A tyrosine on one strand of the target offered two things to a binder at once: a ring to pack against and a hydroxyl to hydrogen-bond with. The site around it combined arginines, nonpolar side chains and loops with accessible backbone. The target was an EfeO-type cupredoxin-like domain-containing protein from a Chthonomonadales bacterium, and its partner was a 92-residue minibinder.

Target sequence: MARDSVTVTALAASGGVAEPAGTTIAPANGATIPAGGSTRRLIIRVTNTHGADHAVVVKAGANPPAFRQGLGDLSITVPATSGVRYLTLESARFVQADGAIWLDFETGMTGKVMAFQLPDGV

Starting binder: SSEEYEEALKILKAIVDEGPTEENKNRLREFLKKEGSAQYLVKAFRKIAEERGKEGKYKAYVEIFEVVIKTPGISHEVIDQFLEILIQAQNN

In silico complex, binder last:
Amino acid sequence: MARDSVTVTALAASGGVAEPAGTTIAPANGATIPAGGSTRRLIIRVTNTHGADHAVVVKAGANPPAFRQGLGDLSITVPATSGVRYLTLESARFVQADGAIWLDFETGMTGKVMAFQLPDGV
Amino acid sequence: SSEEYEEALKILKAIVDEGPTEENKNRLREFLKKEGSAQYLVKAFRKIAEERGKEGKYKAYVEIFEVVIKTPGISHEVIDQFLEILIQAQNN
């Protein structure tokens, strides 16, 4: 089962940027964000349009500091109906072997995922 | 209050005009600890971005936004407004 890909919208000084529509949440698939091996200056916006609160999990990467399943994951609650959460990741532990960030969504959740990347200081 | 808005303007002007030094960014972090401060900051940020445009300033705008997005307790409505301003500045 393949994860749904989330477009990373660059907020660079050059090139026009339209506000993205977002990737529709499908809990059966989860999402992959092609972050290019870095959590630096990555911003994730998640919305929940379902009538119940739902968890979103940022998965620990391929080489987590712990070996037990789920350890190192980040779980957040996105409120029901019109809930919105912005995520920033302070750790490379979430970077997958292919450089992506993976999101899992609690069964029943509906909504959108967006990703933005601020330009590096380099 | 107008005092909070004027303080927000001074802090943001320091970041934009003098540079996003750690000292200037720490002033912003301390300002954002005050209850209700973020609404004055978004108003001040909009004014500065409109006045100065992106020429030579966009990196400073990005640094301001990064401080805001990483501040605990900031509402998503405020963050949405900052992001809108940043996108508009990028396109201008």

Nothing was measured in a laboratory; all structures and outcomes were computed.

In the starting model, the binder's fifth helix met that tyrosine, Y86, along with the target's R45 and the loop from L11 to V17. The fourth helix lay against the target's R41, I43 and L118. Each mutant carried two substitutions in the binder and was compared with the parent, meaning the best design up to that point.

## Mutant 1: E63K and D80S

The binder's E63 formed a salt bridge with target R41, while D80 paired with target R45 and both hydrogen-bonded to and rested against Y86. With E63K and D80S, predicted binding fell far below the parent's, and no reliable bound structure emerged. Lysine would bring a positive charge toward an arginine, and serine is too short and neutral to reproduce the aspartate's interactions. Either could have caused the loss.

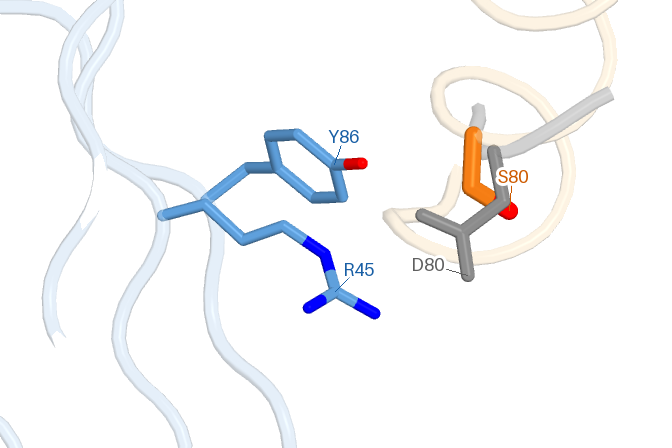
D80S, overlaid on the parent's pose, with the old side chain gray, the new one orange, and target R45 and Y86 blue. These views use one predicted model apiece and draw its polar contacts as dashes; the description keeps to bonds found in a majority of the models.

## Mutant 2: E63L and Q90Y

E63L replaced the same partner of target R41. Q90Y replaced a glutamine that lay against target L11, A12 and V17 and hydrogen-bonded to the backbone of A12. The calculation placed this mutant far below the parent, with its position on the target uncertain. Leucine cannot form a salt bridge, and a rigid tyrosine ring probably could not meet the loop backbone as a flexible amide had.

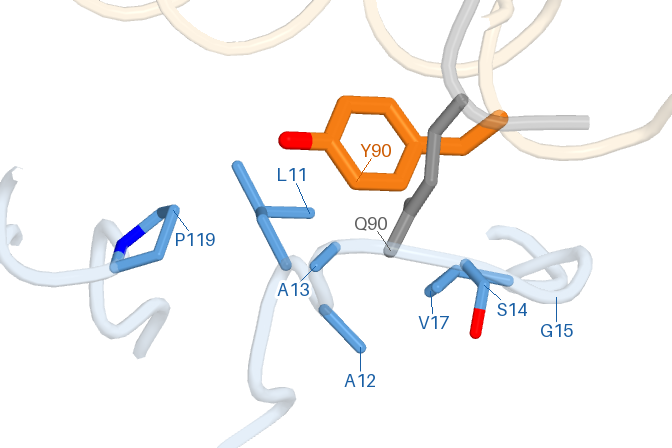
Q90Y beside target L11, A12, V17 and P119.

## Mutant 3: D80V and L86Y

D80V removed the carboxylate shared by target R45 and Y86, and L86Y enlarged a binder leucine that only grazed target L11 and L118. The predicted result was a large loss, with no dependable pose. Valine offers neither charge nor a hydrogen-bonding side chain, which may have been enough, although crowding by the new ring was also possible.

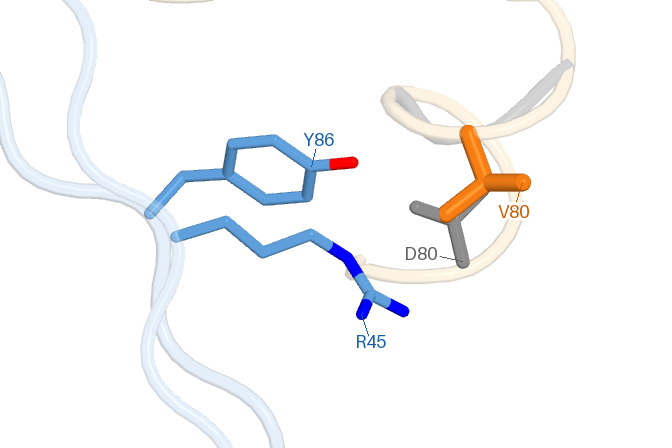
D80V, superimposed on the parent's pose, with target R45 and Y86.

## Mutant 4: Y58W and F65Y

The binder's Y58 covered target L11, A12 and A13 and hydrogen-bonded to the L11 backbone, while F65 sat against target I43 and L118. After Y58W and F65Y, expected affinity was sharply reduced, and the complex could not be modelled with confidence. Exchanges among aromatic residues need not be mild: tryptophan changes the ring's outline and lacks the hydroxyl, while tyrosine at 65 may have pushed a polar group into a nonpolar patch.

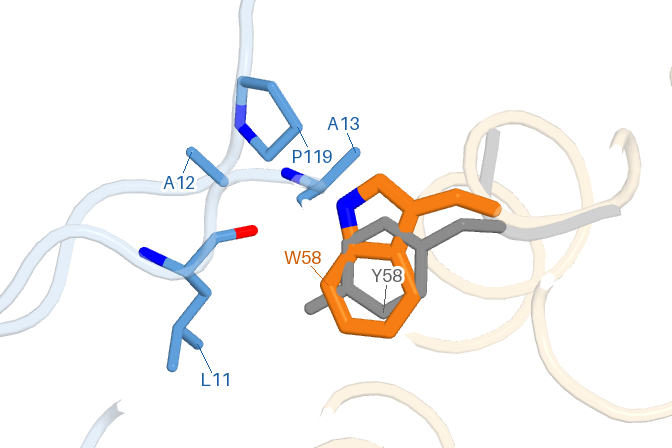
Y58W, placed on the parent's pose, near target L11, A12, A13 and P119.

## Mutant 5: H76N and I87K

On the binder's fifth helix, H76 leaned on target V84 and Y86, and I87 brushed target L11 and V17. With H76N and I87K, computed affinity came out far behind the parent's. No trustworthy pose was available to show why. The loss of the histidine's packing and a new charge near nonpolar loop residues were both candidates.

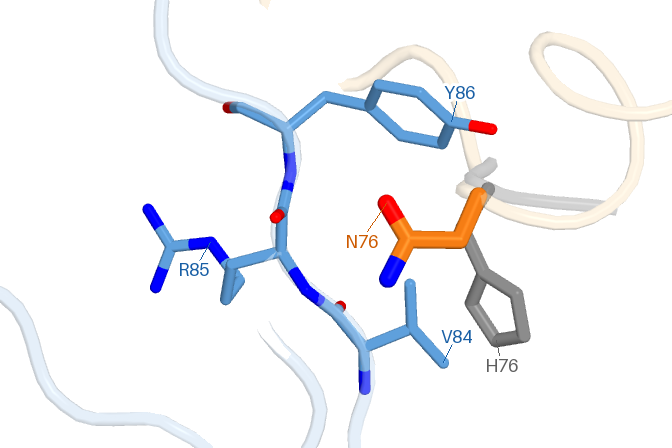
H76N, overlaid on the parent's pose, with target V84, R85 and Y86.

## Mutant 6: K59R and E66Q

K59R altered a lysine in marginal contact with target G121. E66Q altered a glutamate that paired with target R41 and lay against L118. The mutant was predicted to bind far more loosely than the parent, and its placement was unresolved. Glutamine keeps roughly the shape of glutamate without its charge, so the missing salt bridge was a plausible cause, though the arginine at 59 was never tested alone.

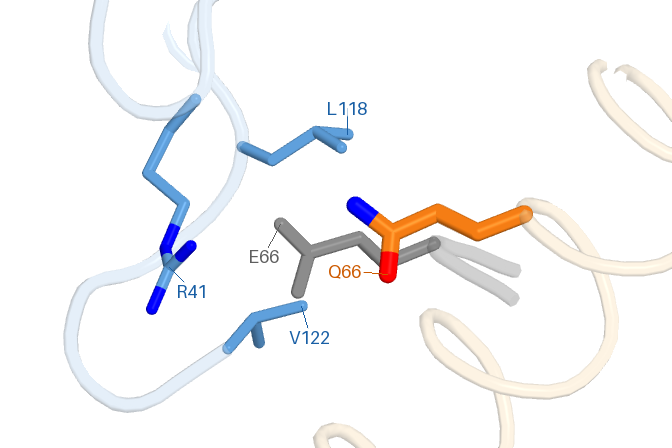
E66Q with target R41, L118 and V122.

## Mutant 7: I79V and L86F

The binder's I79 rested on target Y86, and its own L86 lightly touched target L11 and L118. With I79V and L86F, modelled binding dropped steeply, leaving no convincing pose. Both positions stayed hydrophobic, which suggested a problem of shape. The phenyl ring might have been hard to accommodate, or the shorter valine might have left a gap.

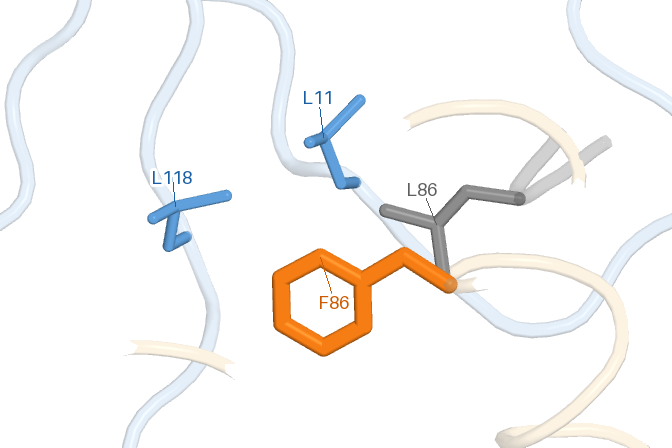
L86F beside target L11 and L118.

## Mutant 8: D80N and Q90L

D80N neutralized the partner of target R45 and Y86, while Q90L removed the amide bonded to the backbone of target A12. The prediction ranked the pair far below the parent and gave no secure arrangement of the complex. Each replacement was close in size to the original, so lost charge or hydrogen bonding seemed a likelier cause than bulk. The starting design remained the parent.

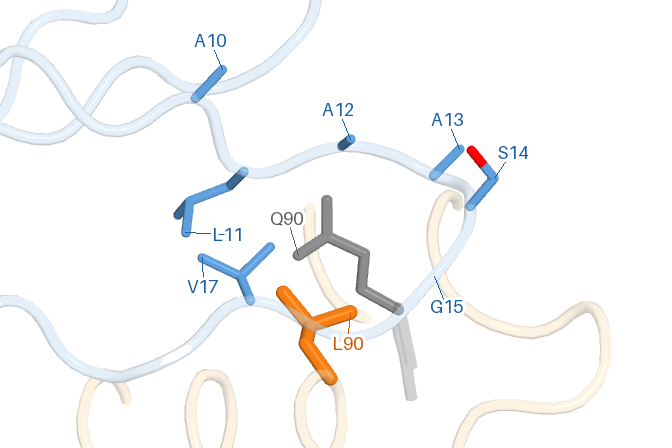
Q90L beside the target loop residues A10 to G15, and V17.

## Mutant 9: A60L and I79K

The binder's A60 had no lasting contact with the target, and I79 lay on target Y86. For A60L with I79K, the computed verdict was a gain, and this mutant became the parent.

L60 now reached V122, the target's last residue, as did the binder's P20. K79 still lay against target Y86, as the long hydrocarbon stem of lysine allows. Elsewhere, binder K70 gained contact with target T88, while F65 lost target I43 and H76 lost target Y86. Added nonpolar packing around the target's tail may have helped, but neither substitution could be credited separately.

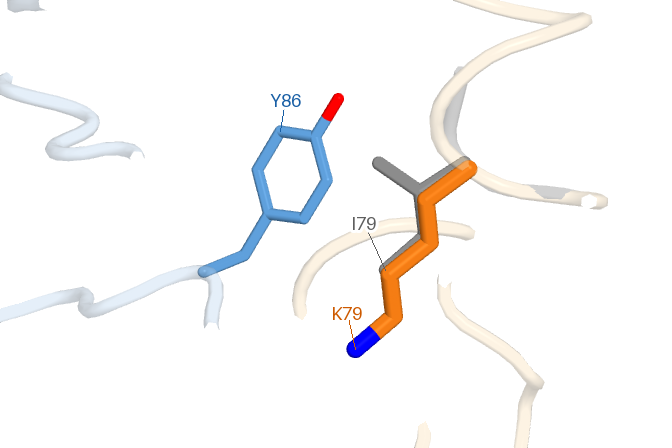
I79K against target Y86.

## Mutant 10: V62A and H76P

In the new parent, V62 touched target L118 and P119, and H76 touched target V84. Predicted affinity after V62A and H76P was greatly reduced, with no reliable pose. Alanine offers less packing surface and proline constrains the backbone, but the contacts did not establish why this parent responded so poorly.

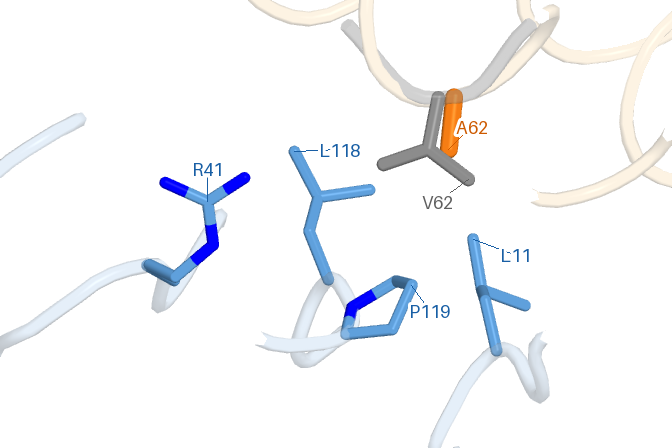
V62A among target L11, R41, L118 and P119.

## Mutant 11: E63Q and L86H

E63Q removed the charge from a partner of target R41, and L86H replaced a leucine that just reached target L11. In computed affinity, the mutant finished far behind the parent, without a well-defined complex. Lysine, leucine and glutamine at 63 had now all accompanied losses, consistent with a need for an acid. So had three different rings at binder position 86, however, and the two explanations could not be separated here.

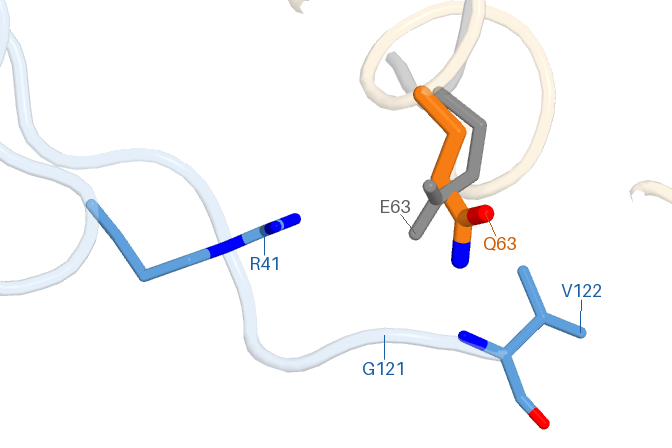
E63Q, superimposed on the parent's pose, with target R41, G121 and V122.

## Mutant 12: Y58N and K79H

The binder's Y58 spread over target L11, A12 and A13, and K79 lay along target Y86. With Y58N and K79H, the binder was expected to hold far more weakly than the parent, and its pose was uncertain. Asparagine probably could not cover the loop as a ring did, and histidine may have fitted the target's tyrosine less well than a flexible lysine.

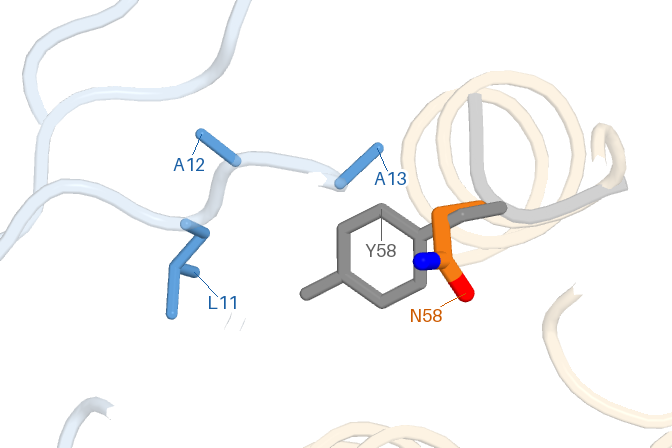
Y58N, placed on the parent's pose, beside target L11, A12 and A13.

## Mutant 13: E66D and A89L

E66D shortened the acid that met target R41 and L118, and A89L enlarged a residue with no persistent target contact. Predicted binding rose above the parent's, and both substitutions were carried forward.

D66 kept the salt bridge and the packing, while L89 still made no steady contact. The new interactions lay elsewhere: binder K54 hydrogen-bonded to the backbone of target A13, F65 regained target I43, and Q90 packed against target L11. A small resettling of the helices, from either substitution, could have accounted for this. Set beside E66Q, the result suggested that charge mattered more than length at 66.

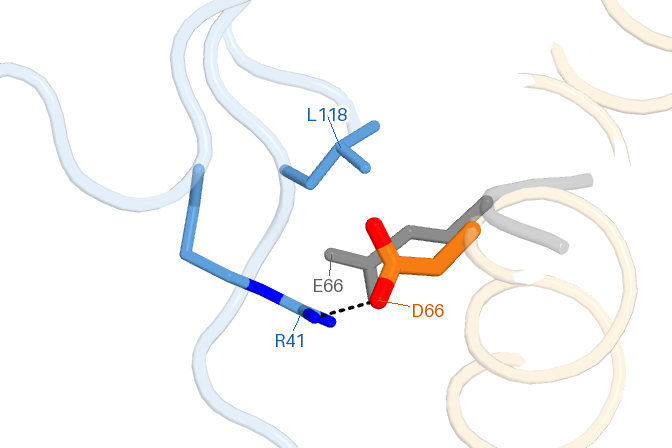
E66D with target R41 and L118.

## Mutant 14: K59Y and D80I

The binder's K59 now lay against target P119 and V122, and D80 still joined target R45 and Y86. K59Y with D80I was computed to fall far below the parent, with no credible pose. Like serine, valine and asparagine before it, isoleucine at 80 could not form the salt bridge. That shared defect pointed to the carboxylate, although a second substitution was always present.

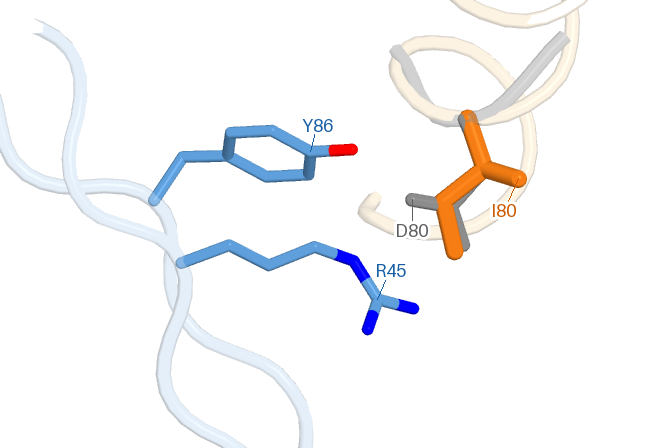
D80I, overlaid on the parent's pose, with target R45 and Y86.

## Mutant 15: Y58I and F65R

Y58I removed the ring lying over target L11 to A13, and F65R removed the ring against target I43 and L118. The predicted effect was a heavy loss, and the binder could not be placed reliably. A branched isoleucine is a poor copy of a flat ring, and arginine would probably have been costly to bury in a nonpolar patch close to target R41.

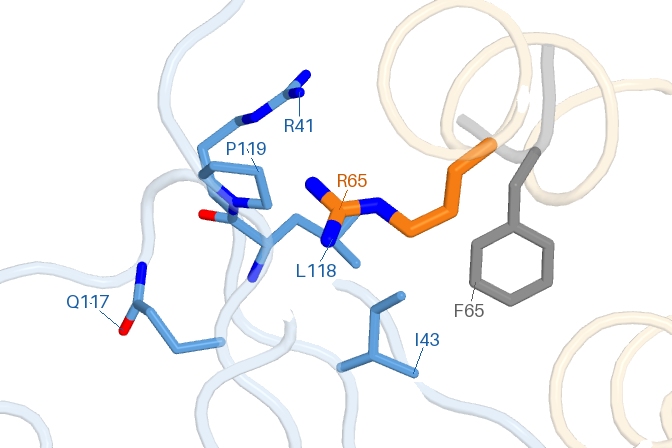
F65R, superimposed on the parent's pose, among target R41, I43, L118 and P119.

## Mutant 16: P72A and Q90L

P72, in a binder loop, had no regular contact with the target. Q90 by now hydrogen-bonded to the backbone of target A10, A12 and G15 and touched L11, A12 and V17. After P72A and Q90L, modelled affinity was much reduced and the pose was indeterminate. Leucine could make none of those hydrogen bonds, a likely factor in both mutants that carried it. Removing the proline may also have loosened the binder's loop.

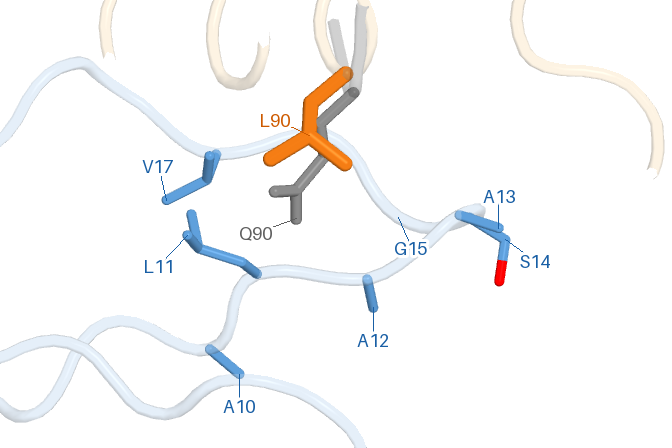
Q90L, placed on the parent's pose, near target A10, L11, A12, G15 and V17.

## Mutant 17: F65L and Q90F

F65L trimmed the side chain against target I43 and L118, and Q90F replaced the amide bonded to the target's A10, A12 and G15. Expected affinity trailed the parent's by a wide margin.

Here the modelled complex could be inspected. L65 only skimmed target I43, and F90 lay against target L11 and P119 without the backbone hydrogen bonds. Binder I87 gained target F116, but K59 and V62 lost target P119, and P20 lost target V122. The new hydrophobic contacts apparently did not make up for the lost polar bonds and packing.

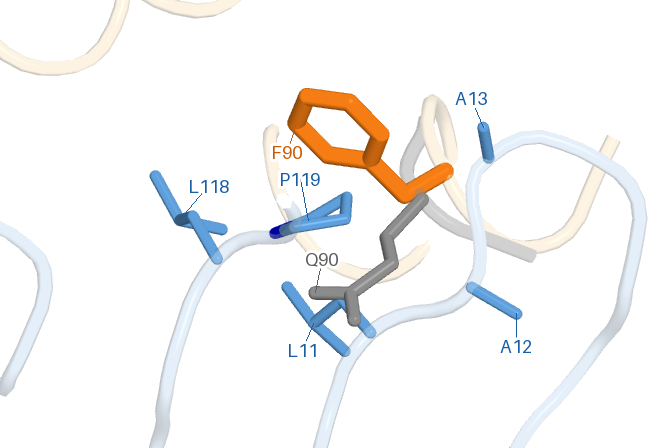
Q90F, with the parent laid onto the mutant's pose, near target L11, A12, L118 and P119.

## Mutant 18: V62A and H76P

V62A and H76P recurred, now in a parent carrying D66 and L89. In it, V62 touched target L118 and P119, and H76 touched target V84 and Y86. The mutant was predicted to bind more tightly than the parent and replaced it.

A62 retained target P119 and P76 retained target V84. Binder K70 gained a salt bridge with target E90 and I87 met target E19, while Q90 lost its bond to target G15 and N91 its packing against target V17. The smaller side chains may have let the helices settle differently, and proline is often tolerated near the start of a helix. Since the same pair had fared very badly in mutant 10, its predicted effect evidently depended on E66D, A89L or both, in a way the contacts did not explain.

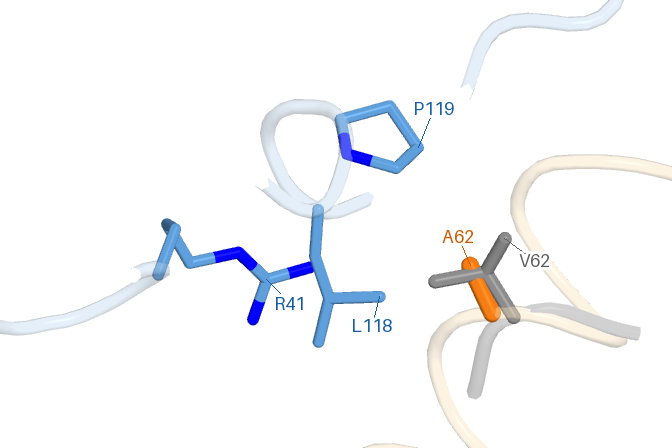
V62A beside target R41, L118 and P119.

## The resulting binder

Mutant 18 was the best design overall, with predicted binding far above that of the start and a confidently modelled interface. It carried A60L, V62A, E66D, H76P, I79K and A89L.

Final binder: SSEEYEEALKILKAIVDEGPTEENKNRLREFLKKEGSAQYLVKAFRKIAEERGKEGKYKLYAEIFDVVIKTPGISPEVKDQFLEILIQLQNN

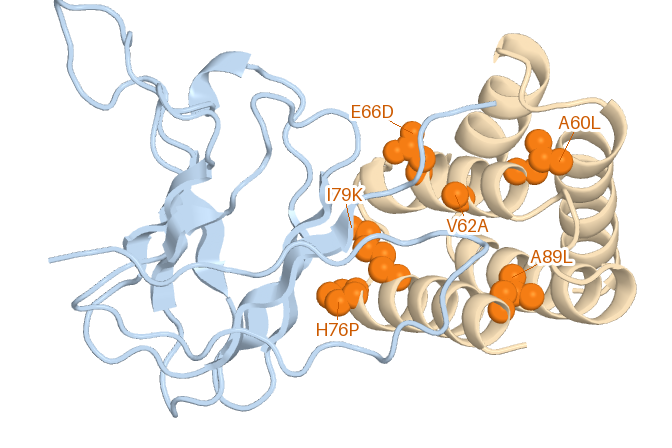
The whole final complex, with the target pale blue, the binder pale orange, and side chains that differ from the start as orange spheres.

Because substitutions always came in pairs, the preferences at single positions remained inferences. The predictions favored acids facing the target's arginines: E63 and an acid at 66 for R41, and D80 for both R45 and the hydroxyl of Y86. They favored glutamine at 90 to bond with the backbone around target A12, tyrosine at 58 to cover the same loop, and phenylalanine at 65 against target I43 and L118. In the best design these were supported by leucine at 60 on target V122, lysine at 79 on target Y86, and the unchanged I69, K70 and L83. Alanine at 62 with proline at 76 was favored only once D66 and L89 were present.

The predictions disfavored mutants that neutralized or reversed those acids, made position 90 hydrophobic or aromatic, altered the rings at 58 and 65, or put a ring at binder position 86.